# Reading a Mixed Surface: A Minibinder Against a DGC Domain Protein

This site poses a mixed chemical problem. Its center is greasy, built from side chains on neighboring strands, while arginines and a lysine bring positive charge to its margins, and exposed backbone offers hydrogen bonds to any side chain that can reach it. A binder must cover the first, answer the second and exploit the third, all from one small scaffold.

The target was a DGC domain protein from Methanomicrobiales, possibly a single domain of a longer chain.

Target sequence: MPIVLITCSGLSNVGRLTEQVGRQILTRRPGRVEWVRAQAGPKAIADAVAEASCVFVLDGCKDCCGSKKADEAGVKPSIRLMATKLGIVKDSRAEVRYDEIEAIQNATDLL

The binder was a helical minibinder of 67 residues.

Starting binder sequence: MKEEIIKIFEKRMDPEDFEMFKNGVRAMDDPWPIAAAVNMAIHGTELTDEERRELKRYLAELKRRIN

Here is the predicted structure of the unmutated complex.
Amino acid sequence: MPIVLITCSGLSNVGRLTEQVGRQILTRRPGRVEWVRAQAGPKAIADAVAEASCVFVLDGCKDCCGSKKADEAGVKPSIRLMATKLGIVKDSRAEVRYDEIEAIQNATDLL
Amino acid sequence: MKEEIIKIFEKRMDPEDFEMFKNGVRAMDDPWPIAAAVNMAIHGTELTDEERRELKRYLAELKRRIN
């Protein structure tokens, strides 16, 4: 049974960062992790979780859009990582930086 | 080992995140999801050097059990 990873769908650097890492995880280890974007909605999240062993959430910031969509789907995550807790500064004008990608990649290494 | 890991995070994680982590890890039986969650928690939590070293030892053991 796979892990379901829910990523934030925000347009800021931190939202885009979570989606970029989610996409990389999916291509790196196909079949182990099912990636679901928060913008796919609560039905898509619930459908993915029906076959999952556990649920991880990767949120960009304190807005917690991935966590909020999980709540709407009736899903209780096993763990949540917020990108800003790694020292990444939310900035809607900034491009995603390589050291920020690497920090999230290290935190999600075993996915 | 799961209870030892959980105990270390109790005093370091925000209470809401800790309850989620605690309940999630207790429900896991497969070392792979456990290791993935512990690794993520290590990176997302401010830890002392000793706590980090101890958790990395547990993580290494979990990794051995995956394969």

In the starting model, binder helix 3 crossed the greasy center, with A36, A37 and M40 against the target's F56 and neighboring residues. Binder D14 and D17 formed salt bridges at the target's basic edge, with K85 and, for D17, R80 as well. Every structure and effect described here was computed by a structure prediction model, and no experiment has confirmed any of them. Each mutant was compared with the best design so far, called the baseline.

## 1. W32L

This edit replaced a tryptophan on binder helix 3 with leucine. W32 had rested against the target's I3, R32 and V33, and its side chain hydrogen-bonded to the backbone of L110.

The modeled complex suggested that W32L, versus the baseline, tightened binding to the target. The mutant became the new baseline.

L32 kept only the contact with the target's R32, and nearby binder residues P33 and A36 lost contacts with I3 and L110. The contacts therefore do not explain the gain; a smaller nonpolar side chain may simply have fitted better here.

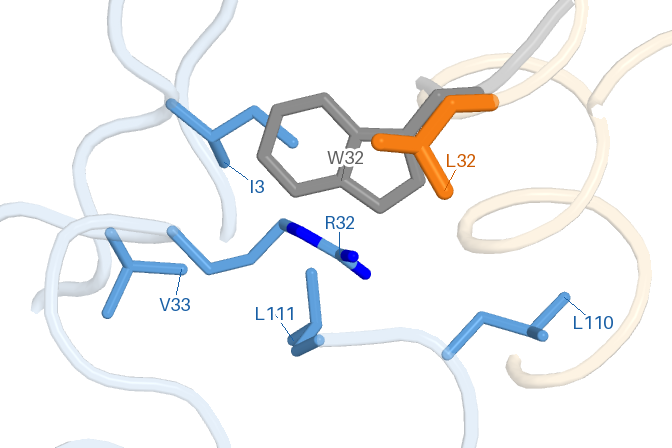
Close-up of W32L, with the old side chain in gray, the new one in orange and the target's I3, R32, V33, L110 and L111 in blue. Throughout, dashed lines are the polar contacts of just the one model drawn; only those that persist from model to model count as bonds in the text.

## 2. A35L

A35, also on binder helix 3, came only marginally near the target's L110. The edit put a larger nonpolar side chain in its place.

For the binder carrying A35L, association with the target was predicted to be disfavored relative to the baseline, which stayed unchanged.

L35 did reach L110, and binder A36 and N39 touched it too, while K63 on helix 4 lost its contact there. The added bulk possibly disturbed a fit that the extra contacts did not repay.

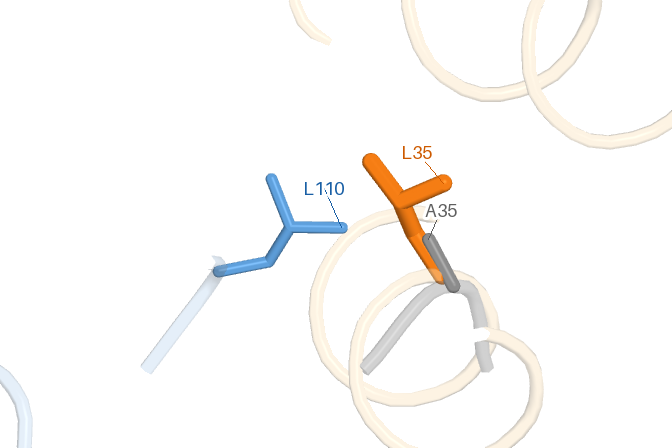
Close-up of A35L beside the target's L110.

## 3. D14E

D14 sat in a binder loop and formed a salt bridge with the target's K85. The edit kept the negative charge but lengthened the side chain.

Scored D14E. Predicted verdict: neutral. The baseline was kept.

E14 only grazed K85, without a modeled salt bridge. The retained charge may have preserved some attraction to the lysine, which would fit the lack of change.

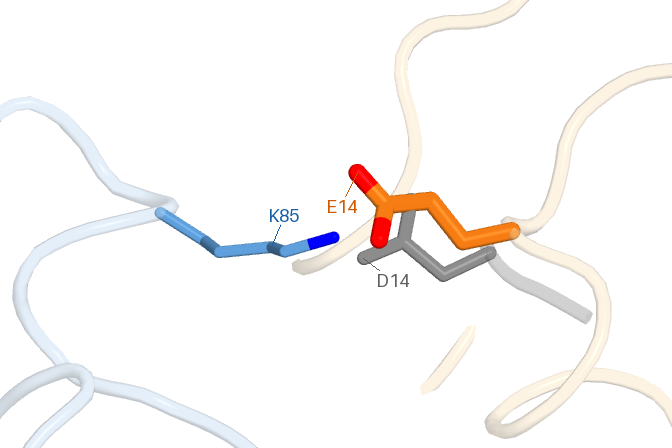
Close-up of D14E with the target's K85.

## 4. E46P

E46 lay in the loop after binder helix 3 and made no lasting contact with the target. The edit exchanged a flexible, charged residue for a rigid, uncharged one.

The modeled complex suggested that E46P, versus the baseline, did not change binding to the target. The baseline stood.

P46 made no lasting contact either, so the result was unsurprising for a position away from the interface.

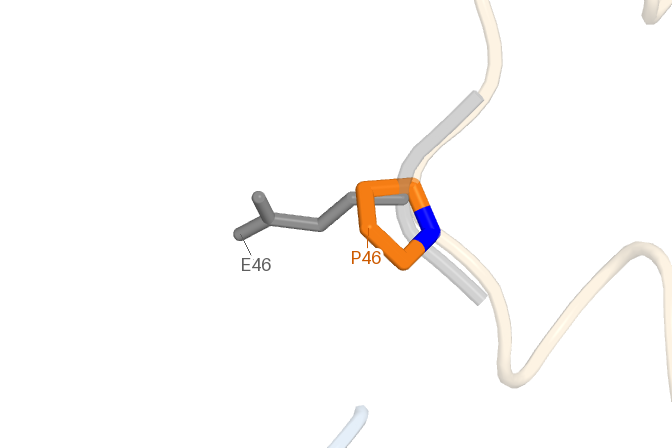
Close-up of E46P, where no target residue is close enough to be drawn.

## 5. G44Q

G44, near the end of binder helix 3, had no side chain to offer and only brushed the target's L81, K85 and L86. The edit introduced a long, polar amide.

For the binder carrying G44Q, association with the target was predicted to be favored over the baseline, and the mutant replaced it.

Q44 hydrogen-bonded through its side chain to the backbone of the target's R80 and M82 and lay against L81. The likely benefit was a polar group meeting exposed strand backbone where glycine had offered none.

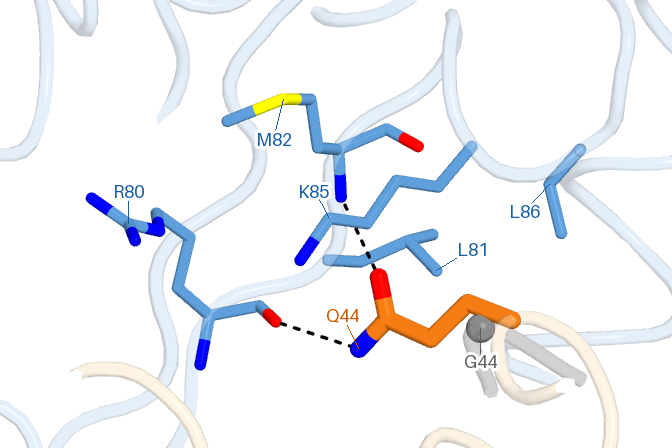
Close-up of G44Q with the target's R80, L81, M82, K85 and L86.

## 6. D17Y

D17, on binder helix 2, held salt bridges with the target's R80 and K85. The edit traded its negative charge for an aromatic ring with a hydroxyl.

Scored D17Y. Predicted verdict: neutral. The baseline did not move.

Y17 lay against R80 and hydrogen-bonded to its backbone. Elsewhere, binder L32 gained contact with L110, while M20 lost S78 and M28 lost C54. The tyrosine's new contacts may have roughly offset the missing charge pairs.

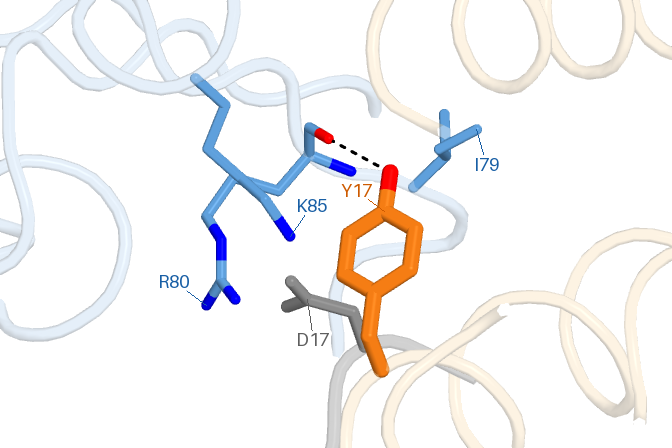
Close-up of D17Y with the target's I79, R80 and K85.

## 7. L32Y

The edit returned an aromatic side chain to position 32 of the binder, this time a tyrosine. The baseline's L32 had rested against the target's R32.

The modeled complex suggested that L32Y, versus the baseline, loosened binding to the target. The baseline held.

Y32 touched both I3 and R32 of the target, and binder P33 regained I3. More contact thus came with a poorer prediction. Together with W32L, this hints that a large aromatic side chain is a poor fit here.

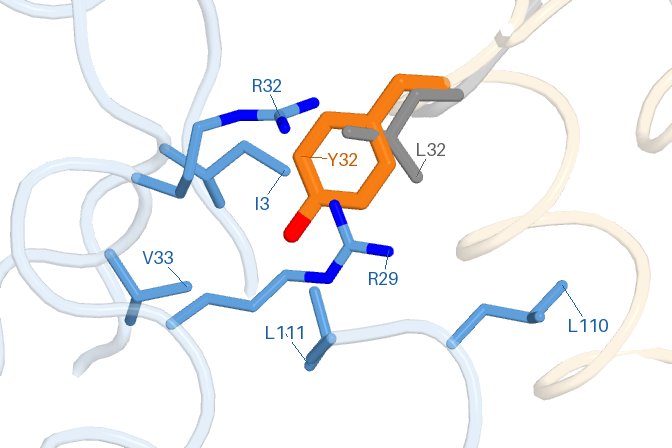
Close-up of L32Y with the target's I3, R29, R32, V33, L110 and L111.

## 8. K7A

K7, on binder helix 1, had no lasting contact with the target. The edit removed its long, positively charged side chain.

For the binder carrying K7A, association with the target was predicted to be on par with the baseline, which was retained.

A7 likewise made no lasting contact. The charge at this position probably lay too far from the target to matter.

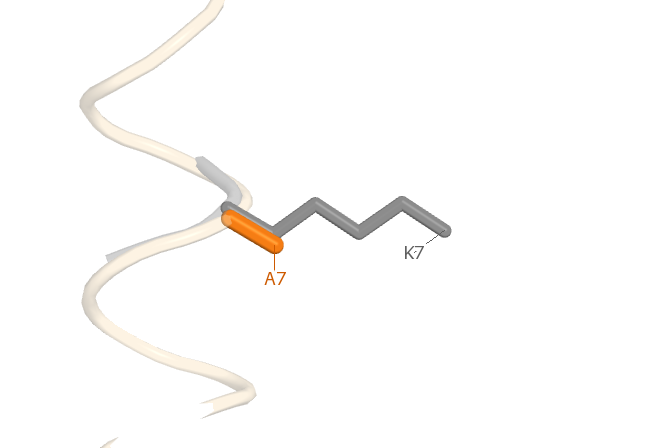
Close-up of K7A, where no target residue is close enough to be drawn.

## 9. D14E

The same edit was tried again, now in a baseline carrying L32 and Q44. In this model, D14 only skimmed the target's K85 rather than forming a salt bridge.

Scored D14E. Predicted verdict: neutral. The baseline remained in place.

E14 had no lasting contact, and binder M20 lost its contact with S78. As before, the two acids appeared interchangeable, perhaps because they carry the same charge.

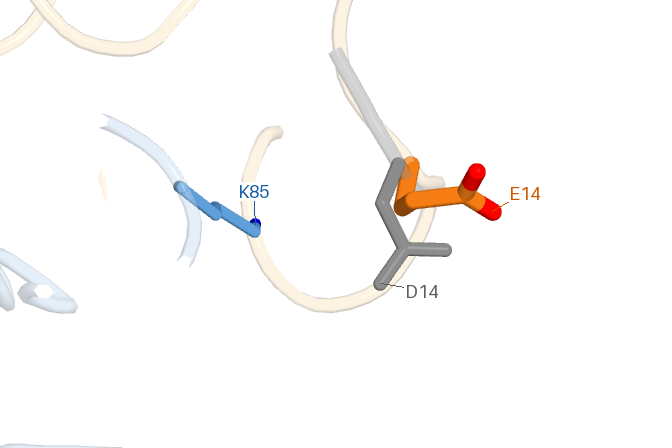
Close-up of D14E in the later baseline, with the target's K85.

## 10. F9Y

F9, on binder helix 1, made no lasting contact with the target. The edit added a hydroxyl to its aromatic ring.

The modeled complex suggested that F9Y, versus the baseline, did not change binding to the target. The baseline was left as it was.

Y9 stayed clear of the target as well, so the small gain in polarity probably had nothing there to act on.

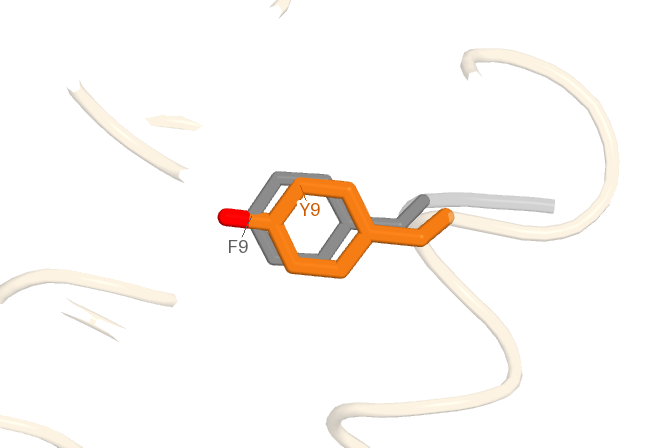
Close-up of F9Y, where no target residue is close enough to be drawn.

## 11. G24Q

G24, on binder helix 2, just grazed the target's S78. The edit gave this position the same long amide already present at position 44.

For the binder carrying G24Q, association with the target was predicted to be disfavored relative to the baseline, which was kept.

Q24 did hydrogen-bond to S78 and lie against it. However, binder M20 lost I79 and M28 lost F56. One polar contact may not have compensated for weaker nonpolar contacts nearby.

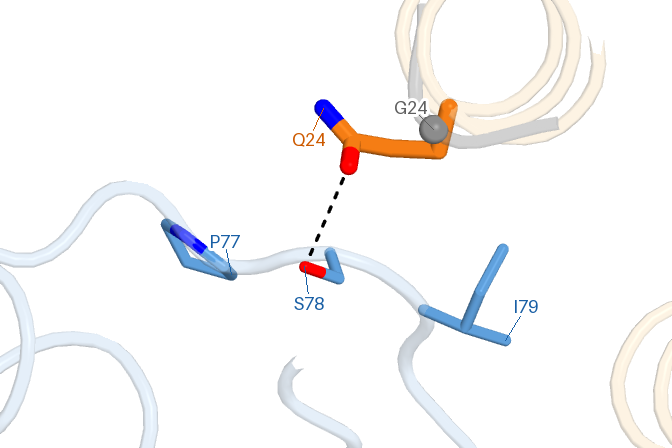
Close-up of G24Q with the target's P77, S78 and I79.

## 12. P33E

P33, on binder helix 3, rested against the target's C54. The edit replaced this rigid, nonpolar residue with a longer, negatively charged one.

Scored P33E. Predicted verdict: gain. The mutant became the baseline.

E33 touched I3 and C54 and hydrogen-bonded to S53. The polar partner that proline's side chain could not engage is a plausible source of the improvement.

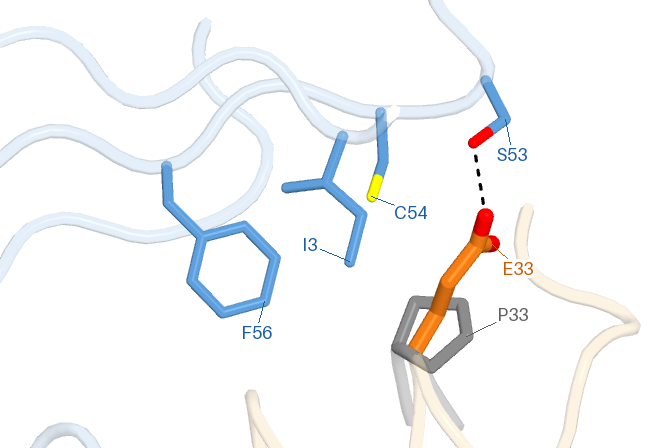
Close-up of P33E with the target's I3, S53, C54 and F56.

## 13. Q44N

The edit shortened the binder's Q44 while keeping its amide. Q44 had hydrogen-bonded to the backbone of the target's R80 and M82 and rested against L81.

The modeled complex suggested that Q44N, versus the baseline, loosened binding to the target. The baseline stayed.

N44 kept both hydrogen bonds and the L81 contact, and added K85. But binder M20 lost R80 and A37 lost I79. The shorter side chain may have held its bonds only at the expense of its neighbors' fit.

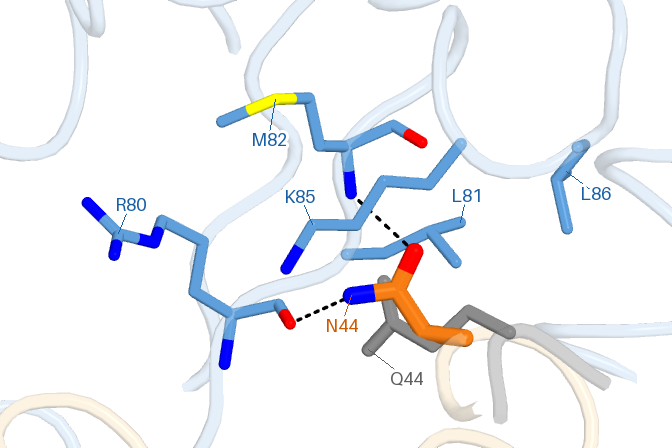
Close-up of Q44N with the target's R80, L81, M82, K85 and L86.

## 14. D17P

The edit placed proline within binder helix 2, where D17 had formed salt bridges with the target's R80 and K85.

For the binder carrying D17P, association with the target was predicted to be strongly disfavored relative to the baseline, which was retained.

The model did not place this mutant reliably, so its contacts cannot be read. Proline commonly disrupts helices and carries no charge; since D17Y had been neutral, the helix is the likelier problem.

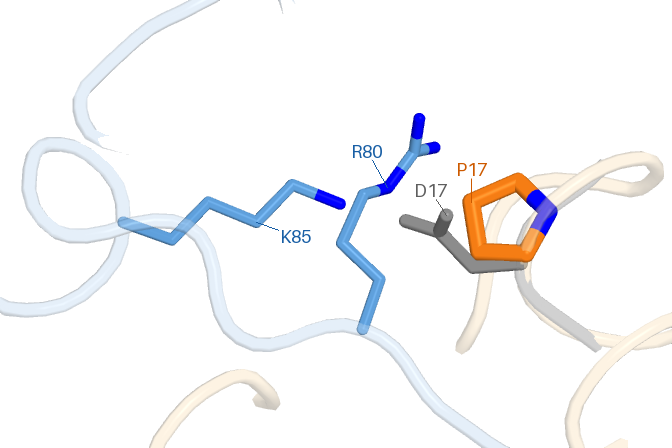
Close-up of D17P, with the mutant laid onto the earlier design's pose and the target's R80 and K85 drawn.

## 15. M40F

M40, on binder helix 3, lay against the target's F56, I79 and L81. The edit exchanged its flexible side chain for a rigid aromatic ring.

Scored M40F. Predicted verdict: neutral. The baseline was unchanged.

F40 kept those contacts and also reached L58, R80, A107, T108 and L111. This wider contact brought no predicted gain; the contacts alone do not say why. Both side chains are large and nonpolar, which may be what counts here.

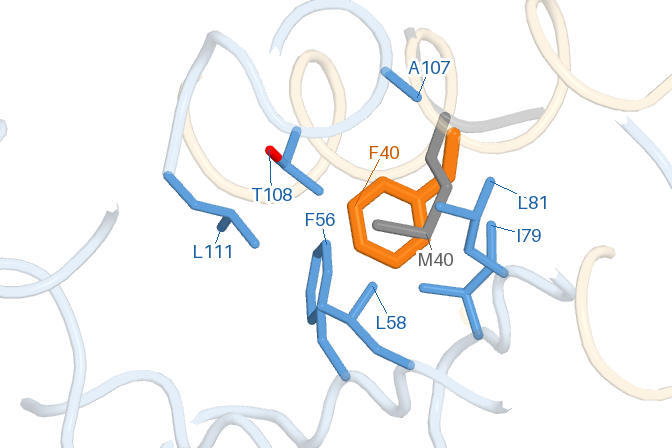
Close-up of M40F with the target's F56, L58, I79, L81, A107, T108 and L111.

## 16. L32D

The edit put a negative charge at binder position 32, where L32 had rested against the target's R32 and L110.

The modeled complex suggested that L32D, versus the baseline, loosened binding to the target. The baseline was not replaced.

D32 formed salt bridges with the target's R29 and R32, and binder D30 and E33 also paired with R32. Binder A36 gained L110. The new charge pairs apparently did not repay the loss of leucine's nonpolar side chain.

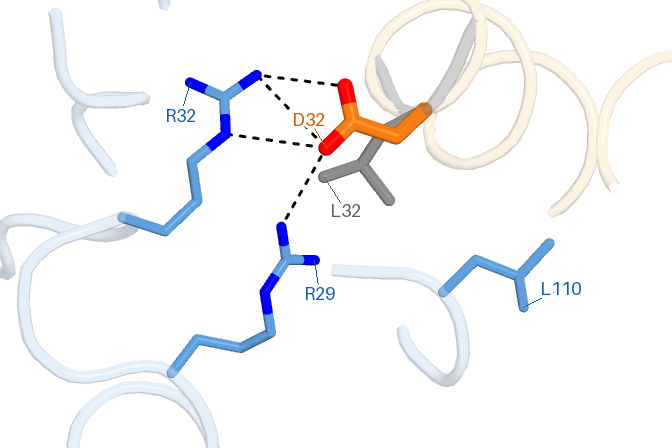
Close-up of L32D with the target's R29, R32 and L110.

## The design that emerged

The overall best design carried W32L, G44Q and P33E, and was predicted to bind far better than the starting binder.

Final binder sequence: MKEEIIKIFEKRMDPEDFEMFKNGVRAMDDPLEIAAAVNMAIHQTELTDEERRELKRYLAELKRRIN

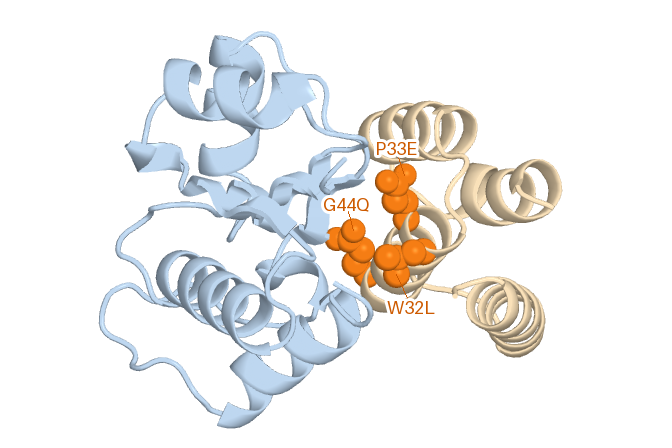
The whole final complex, with the target in pale blue, the binder in pale orange and the side chains that differ from the start as orange spheres.

## What this target wants from a binder

The predictions favor a binder whose third helix carries most of the interface. At position 40, a large nonpolar side chain suits the target's F56, I79 and L81, with methionine and phenylalanine predicted equal. At position 32, they favor leucine over tryptophan, tyrosine or aspartate, even where the alternatives gain contacts. Position 35 is better left as alanine than enlarged to leucine.

Polar groups pay where they meet a partner without disturbing their surroundings. Glutamine at 44 reaches the backbone of R80 and M82, and is favored over both glycine and asparagine. Glutamate at 33 is favored over proline, probably through S53. Glutamine at 24 is disfavored despite its hydrogen bond, so glycine is the safer choice there.

Along the basic edge, position 14 accepts either acid. Position 17 tolerates aspartate or tyrosine, but proline should be avoided. Positions 7, 9 and 46 lie away from the interface, and the edits tried there changed nothing in the predictions. The broader lesson is that a new contact is worth only what it leaves intact around it.